Substitutions in a nanobody against protein-disulfide reductase

The target is a protein-disulfide reductase from Ecdysozoa: DKVVGLYFSAHWCPPCRQFTPVLRDFYGELEDSGEFEVVFVSFDRSEADLKKYMDEAHGDWYYVPFGSPKIQELATKYGVSGIPALIIIKGDGKEITKNGRADVQGKPPKAALSAWKAA

The starting nanobody, numbered sequentially along its chain: EVQLVESGGGLVQPGGSLRLSCAASGFPVERRGTGWFRQAPGQEREFVAAIRRHQGRTDYSDSAEGRFTISRDNAKNTVYLQMNSLKPEDTGVYFCARKAKGGTSHDYDVWGQGTQVTVSS

This is the structural model for those sequences.
Amino acid sequence: DKVVGLYFSAHWCPPCRQFTPVLRDFYGELEDSGEFEVVFVSFDRSEADLKKYMDEAHGDWYYVPFGSPKIQELATKYGVSGIPALIIIKGDGKEITKNGRADVQGKPPKAALSAWKAA
Amino acid sequence: EVQLVESGGGLVQPGGSLRLSCAASGFPVERRGTGWFRQAPGQEREFVAAIRRHQGRTDYSDSAEGRFTISRDNAKNTVYLQMNSLKPEDTGVYFCARKAKGGTSHDYDVWGQGTQVTVSS
Repeated sequence: DKVVGLYFSAHWCPPCRQFTPVLRDFYGELEDSGEFEVVFVSFDRSEADLKKYMDEAHGDWYYVPFGSPKIQELATKYGVSGIPALIIIKGDGKEITKNGRADVQGKPPKAALSAWKAA
Repeated sequence: EVQLVESGGGLVQPGGSLRLSCAASGFPVERRGTGWFRQAPGQEREFVAAIRRHQGRTDYSDSAEGRFTISRDNAKNTVYLQMNSLKPEDTGVYFCARKAKGGTSHDYDVWGQGTQVTVSS
């Protein structure tokens, strides 16, 4: 079963730019397993800014295209009011935790993944 | 045991086309991004094109844009570089490379041996 991190972020956001490399390193430890995926949900104000941010700092993960109504739909569905936010969900969309940032910063990647899968 | 093997290089006249192949083994090619680079004699290796792991996203250098197309066939575990409208300036050894785990879009960890492309009359 796949665990998904919905990563709400933007290039104009300094704390986002600080967290993104941490998430990238975390993701790198797990990406070959196929058990953990990240989807970037951008609050950038142009497609160019979104792509520049991904090119400079992101891991090789999914993103929601600029202009998609899914951006606001996902933010509303999971109650995101500030960025950076990392919402951990199951593949079917069921929320595991809103505390993905803390888990990424405070646990080894395999331990975090195991805890998320057990939830 | 992880390997990338390039093929499809050769001698071609200006304006011609070639398709390079990058056959991957030891990992599913769709699990990592792949890039193509080239190196002319006496020059540094330079970026040509990349295909991201997901969503069909591709990137091209200024010199490749509009002429080259990168693609991936997951069933054959192979990445292709279709090169059209070739110019003498495209001459060089072409390498494919696998995107490094945990790196940015510019970090690569496994490289093929290269395939020679020569464009001349």

All structures and binding changes described here are computed predictions, not laboratory observations.

After Arg32→Tyr in CDR1 and Gln55→Arg in CDR2, does the binder attach to the target better than before?

Prediction: No, it attaches far less well. In the parent, the best design so far, Arg32 forms a salt bridge with target Asp32, while Gln55 rests against target Tyr62 and Tyr63 and hydrogen-bonds to the latter's backbone. The candidate has no reliable pose, so either substitution could be responsible. The starting design remains the parent.

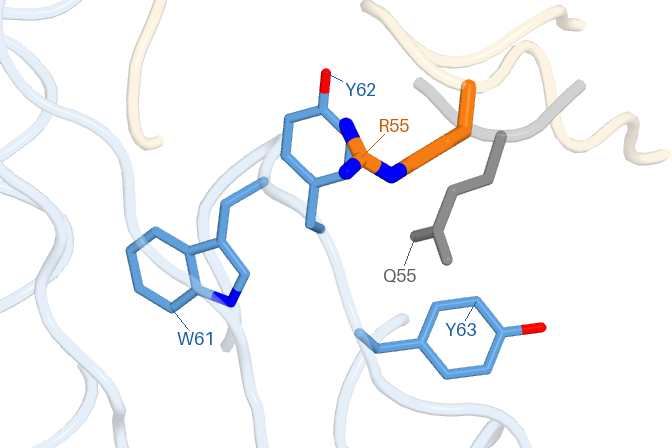
Gln55→Arg laid onto the parent's pose, with the old side chain gray, the new one orange, and target Trp61, Tyr62 and Tyr63 blue. Dashes in these pictures mark polar contacts in a single prediction; the description keeps to bonds found in a majority of the models.

Could Arg52→Tyr and Gln55→Asn, both in CDR2, give the binder a tighter hold?

Prediction: No, a looser hold. Tyrosine lacks the charge for Arg52's salt bridge with target Asp55, and asparagine may be too short to reach the backbone of target Tyr63. With the candidate's placement uncertain, both explanations are inferences.

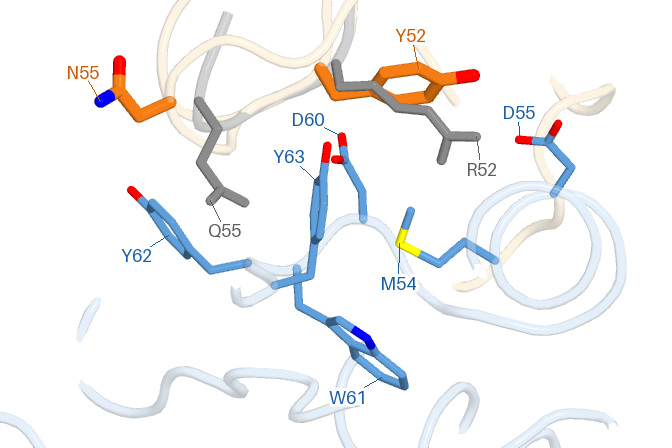
Arg52→Tyr and Gln55→Asn near target Asp55, Tyr62 and Tyr63.

Do Gly33→Ala in CDR1 and His106→Thr in CDR3 hurt binding?

Prediction: Yes, they hurt it. The parent's Gly33 hydrogen-bonds through its backbone to target Asp60, whereas His106 only grazes target Asp55. An added methyl at position 33 might crowd that bond, though no dependable structure shows it.

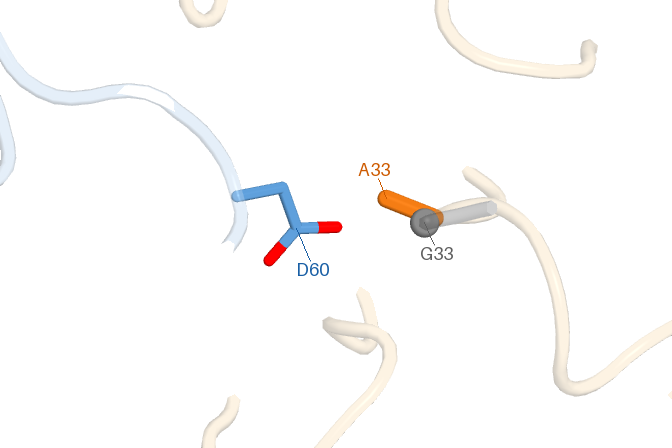
Gly33→Ala beside target Asp60.

How would you describe the impact of Gly103→Met in CDR3 on binding?

Prediction: Negative, most likely. Gly103 just brushes target Arg24, His58 and Gly59, and methionine's contacts are unresolved, so contacts explain little. The loop may need glycine's small size or backbone freedom.

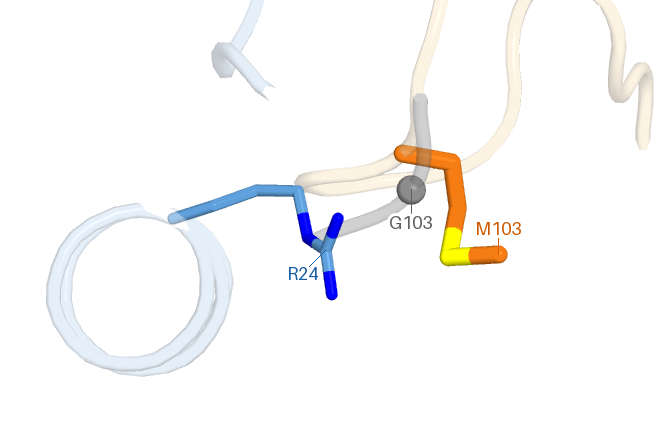
Gly103→Met beside target Arg24.

With His54→Ile in CDR2 and Gly103→Asn, does the binder attach better?

Prediction: No, it attaches less well. The parent's His54 hydrogen-bonds to target Glu37 and Tyr62 and lies against both, as well as target Trp61. Isoleucine cannot make those bonds, but the new pose is uncertain and losing the glycine may also matter.

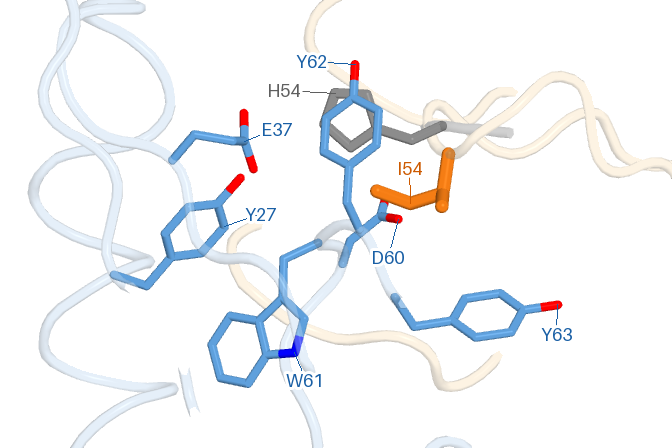
His54→Ile among target Glu37, Trp61 and Tyr62.

Could His54→Trp and Gln55→Phe tighten the binder's hold?

Prediction: No, the hold loosens. Large rings might seem suited to target Trp61, Tyr62 and Tyr63, yet no convincing complex emerges. Tryptophan may be too bulky for histidine's place, and phenylalanine cannot reproduce glutamine's hydrogen bond.

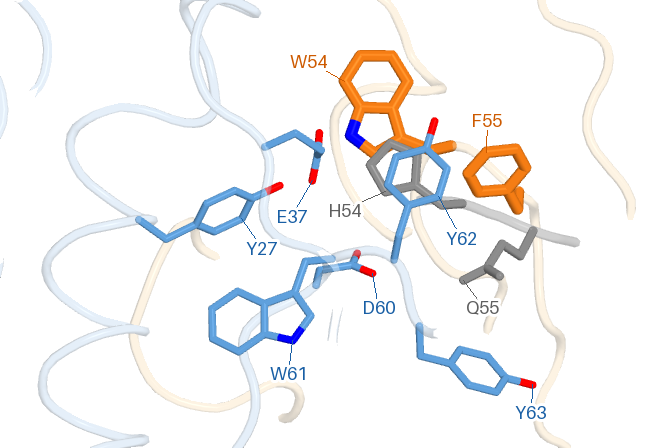
His54→Trp and Gln55→Phe laid onto the parent's pose, near target Trp61, Tyr62 and Tyr63.

Does pairing Arg52→Asn with His54→Leu hurt binding?

Prediction: Yes, binding suffers. The pair removes the charge facing target Asp55 and the ring that hydrogen-bonds to target Glu37 and Tyr62. Either loss could count, and the replacements cannot be placed with confidence.

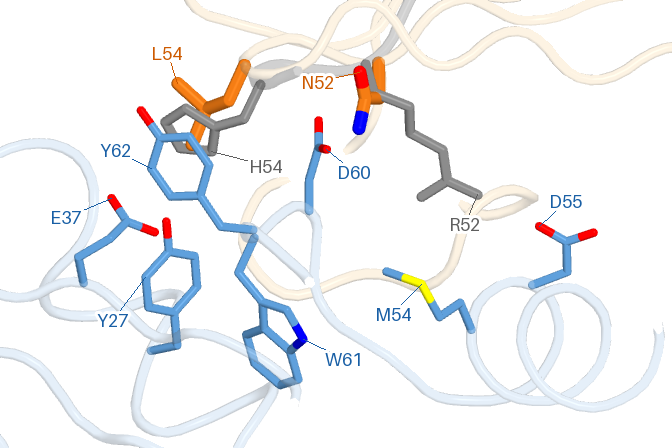
Arg52→Asn and His54→Leu near target Glu37, Asp55 and Tyr62.

What impact do Arg32→Tyr and Gly33→Asp have on binding?

Prediction: Strongly negative, most likely. The parent's CDR1 meets target Asp32 and Asp60 here. Removing a positive charge and adding a negative one plausibly sets the loop against this acidic surface, although the candidate's pose is unsettled.

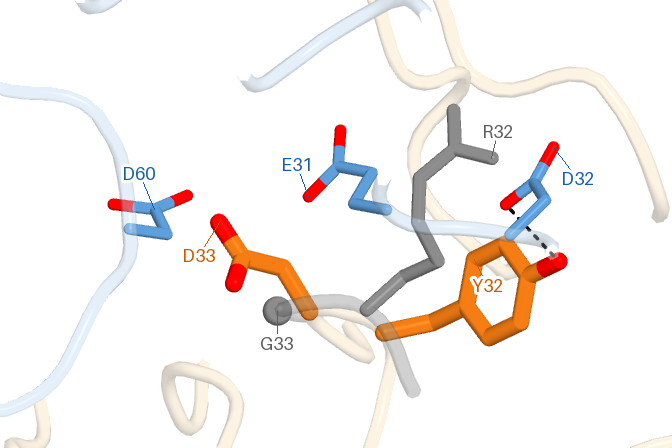
Arg32→Tyr and Gly33→Asp facing target Glu31, Asp32 and Asp60.

After Ala100→Ser and Gly103→Tyr in CDR3, does the binder attach better than before?

Prediction: No, it attaches less well. Ala100 has no lasting contact with the target, Gly103 has only faint ones, and the new contacts are unknown. Another setback on replacing Gly103 suggests that the loop's shape matters.

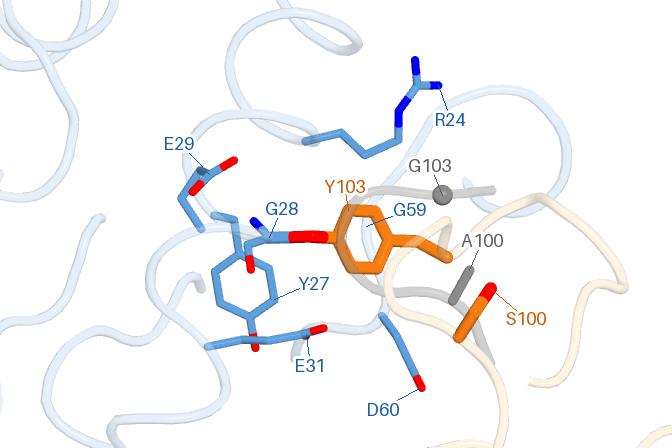
Ala100→Ser and Gly103→Tyr near target Arg24, Tyr27 and Asp60.

Could Arg52→Lys and Gly103→Trp give the binder a firmer hold?

Prediction: No, a weaker one. Lysine keeps the positive charge that pairs with target Asp55, so suspicion falls on the bulky tryptophan. The candidate yields no trustworthy pose to check this.

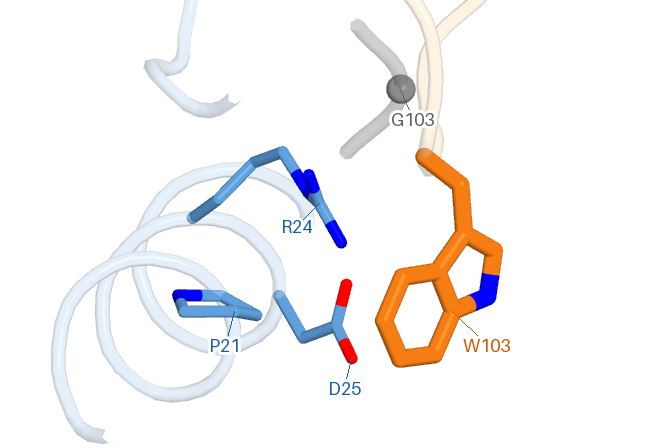
Gly103→Trp near target Pro21, Arg24 and Asp25.

Do Arg32→Tyr and Ala100→His hurt binding?

Prediction: Yes, severely, and no clear pose results. Every candidate carrying Tyr32 has fallen far behind, which points to the lost salt bridge with target Asp32, though each had a second substitution. The parent is still the starting design.

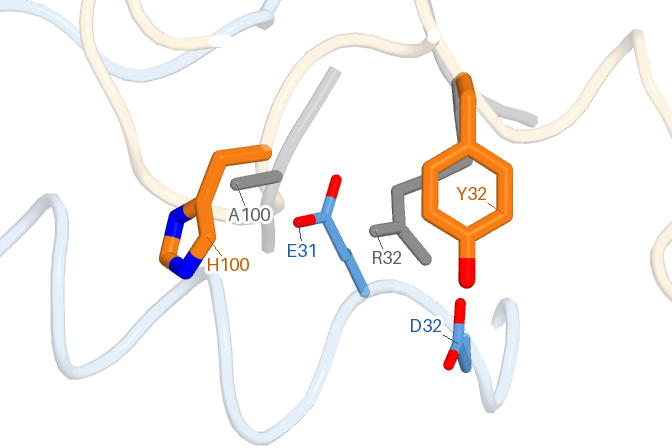
Arg32→Tyr and Ala100→His near target Glu31 and Asp32.

How would you describe the impact of Arg52→Leu and Arg53→Lys in CDR2?

Prediction: Positive, most likely, and this candidate becomes the parent. Leu52 gives up the salt bridge with target Asp55 and only skims target Asp60. Lys53 keeps arginine's hydrogen bond to target Tyr27, salt bridge with Glu31 and backbone bond to Asp60. It loses the bridge to target Glu37, but settles against Asp60 and bonds to that residue's backbone too.

Elsewhere, binder Gly33 loses its bond to target Asp60, and binder His54 and Lys101 stop leaning on target Glu37 and Glu31, respectively. Given these losses, contacts do not readily explain the gain. Smaller side chains may seat the loop better, but neither substitution can be credited alone.

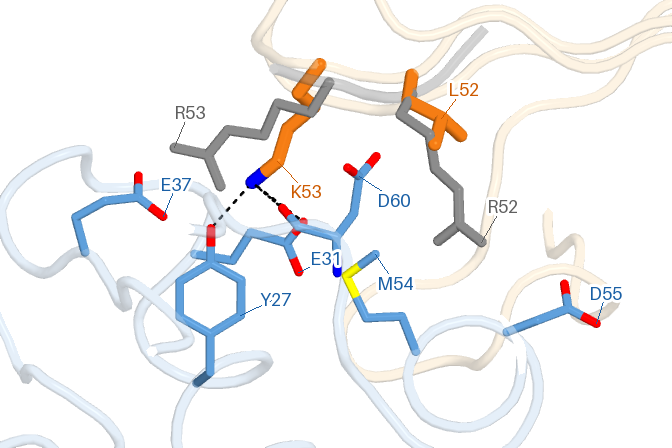
Arg52→Leu and Arg53→Lys among target Tyr27, Glu31, Glu37, Asp55 and Asp60.

With His54→Glu in CDR2 and Ser105→Thr in CDR3, does the binder attach better than its new parent?

Prediction: No, far less well. His54 lies against target Trp61 and hydrogen-bonds to Tyr62, while Ser105 bonds to the backbone of target Asp55. Nearby target acids may repel glutamate, but there is no reliable pose, and threonine may share the blame.

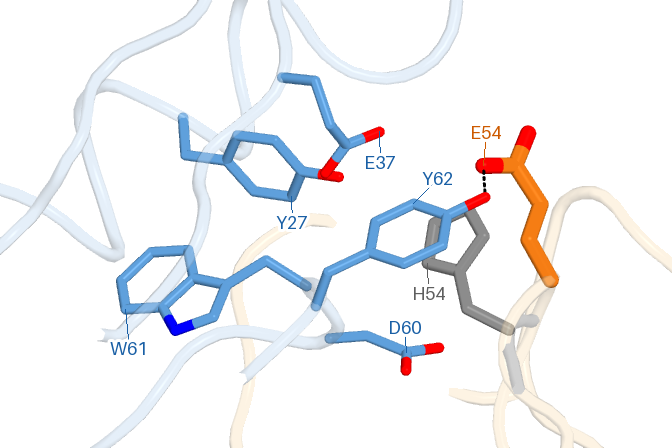
His54→Glu near target Glu37, Asp60, Trp61 and Tyr62.

Could Gly102→Lys in CDR3 give the binder a tighter hold?

Prediction: No, a much looser hold. Gly102 uses its backbone to hydrogen-bond with target Arg24 and Glu31. The candidate cannot be positioned reliably, but a long side chain probably obstructs that close approach, however suitable its charge looks.

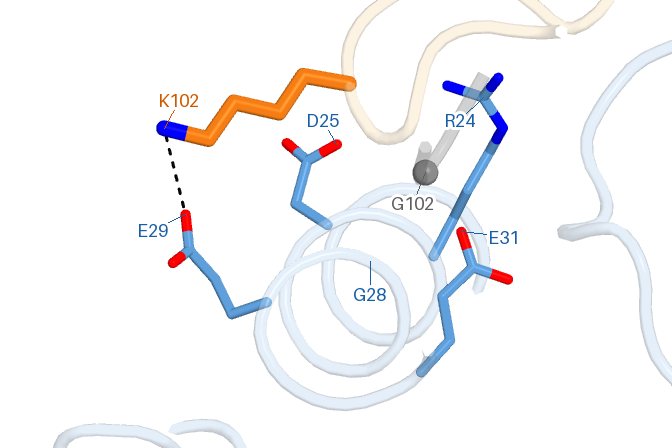
Gly102→Lys near target Arg24, Gly28 and Glu31.

Do Lys99→Arg and Ser105→Ile in CDR3 hurt binding?

Prediction: No, they help, and both are carried forward. Where Lys99 hardly reaches target Asp60, Arg99 lies against it and hydrogen-bonds to the backbone of target His58. Ile105 trades serine's hydrogen bond for packing against target Asp55. Binder Gly33 also regains its bond to target Asp60, Arg57 forms a salt bridge with target Asp55, and Thr104 meets target Ala57. Arginine's broad charged tip and isoleucine's larger surface may both contribute.

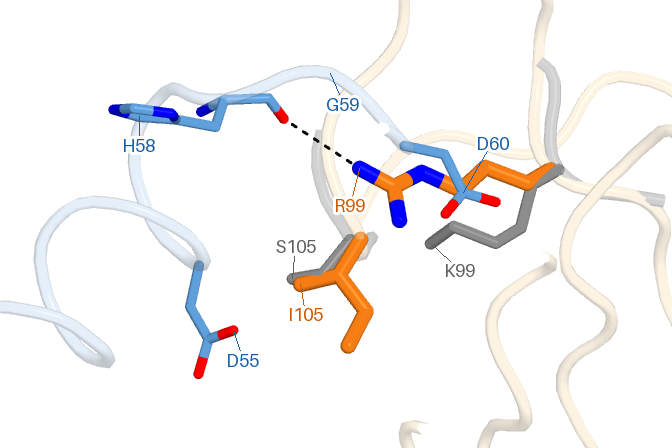
Lys99→Arg and Ser105→Ile beside target Asp55, His58 and Asp60.

What is the impact of Lys101→Ala in CDR3 on binding?

Prediction: Positive, most likely, making this the next parent. Alanine sits against Gly28 in a target helix just as lysine does, while binder Arg57 loses its bridge to target Asp55. The contacts leave the gain unexplained; perhaps a methyl covers this spot without the cost of restraining a long, charged chain.

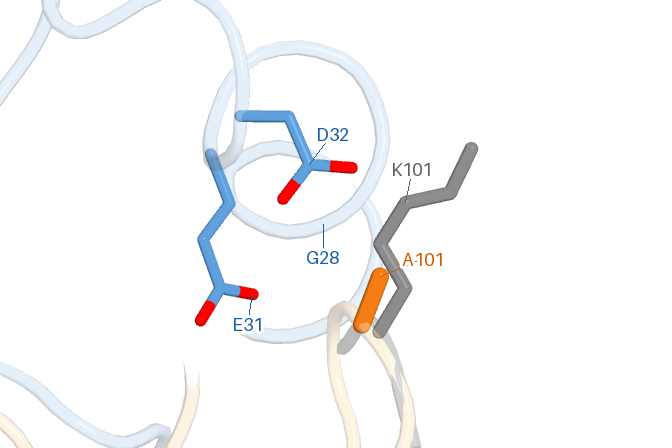
Lys101→Ala beside target Gly28, Glu31 and Asp32.

After Arg32→Gly, does the binder attach better than before?

Prediction: No, it attaches far less well. The salt bridge with target Asp32 disappears, leaving glycine only a glancing contact with target Asp60. Binder Arg31 and Lys53 lose their packing against target Asp32 and Glu31, respectively, and Ala101 shifts from target Gly28 to Glu31. This lone substitution suggests that Arg32 anchors its neighbors as well as supplying charge.

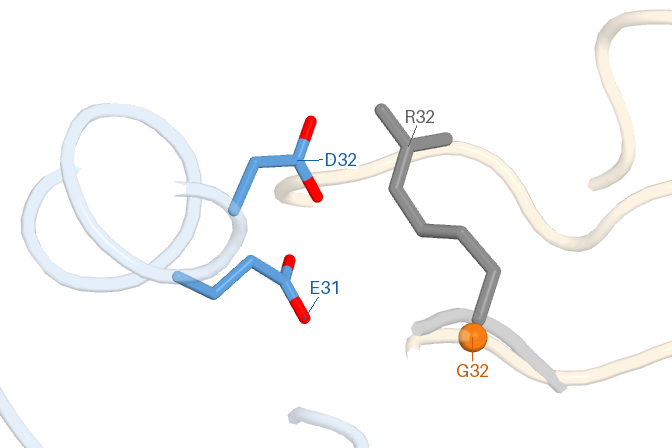
Arg32→Gly facing target Glu31 and Asp32.

Could His54→Arg and Gln55→Leu strengthen the binder's hold?

Prediction: No, the hold is much looser, and the parent stays. Both new residues touch target Tyr62, but the hydrogen bonds to Tyr62 and the Tyr63 backbone vanish, along with their packing against Trp61 and Tyr63. Binder Arg31 and Arg57 also lose their fit against target Asp32 and Met54, respectively. The aromatic patch seems to need well-placed polar groups as well as surface contact.

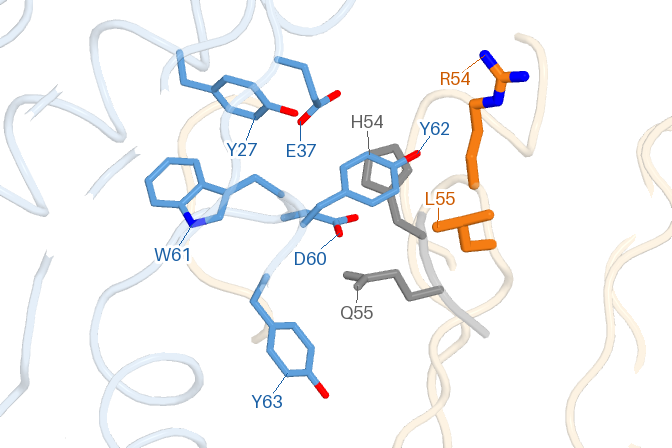
His54→Arg and Gln55→Leu near target Trp61, Tyr62 and Tyr63.

The best design overall carries Arg52→Leu, Arg53→Lys, Lys99→Arg, Lys101→Ala and Ser105→Ile. Its interface is modelled with confidence, and it is predicted to bind far better than the start: EVQLVESGGGLVQPGGSLRLSCAASGFPVERRGTGWFRQAPGQEREFVAAILKHQGRTDYSDSAEGRFTISRDNAKNTVYLQMNSLKPEDTGVYFCARRAAGGTIHDYDVWGQGTQVTVSS

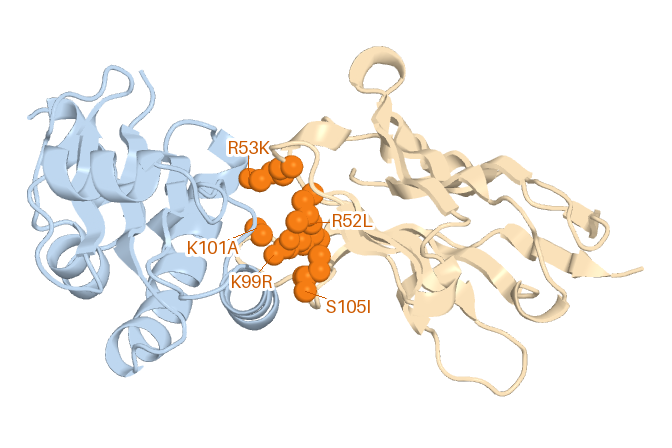
The whole final complex, with the target pale blue, the binder pale orange and the side chains that differ from the start as orange spheres.

What does this target want from a binder?

The predictions favor positive charges at particular sites: binder Arg32 against target Asp32, Lys53 against target Glu31, and Arg99 against target Asp60, all salt bridges in the final complex. They also favor His54 and Gln55, which combine packing and hydrogen bonds along target Trp61 to Tyr63. Charge is not needed everywhere, since alanine is preferred to lysine at binder position 101, and the nonpolar Leu52 and Ile105 each belong to a favorable pair.

The predictions argue against removing Arg32 or replacing His54 and Gln55 with hydrophobic or charged residues, though those two are only tested in paired substitutions. They favor keeping glycine at binder positions 102 and 103, and more tentatively 33, where the loops appear to leave little room for a side chain.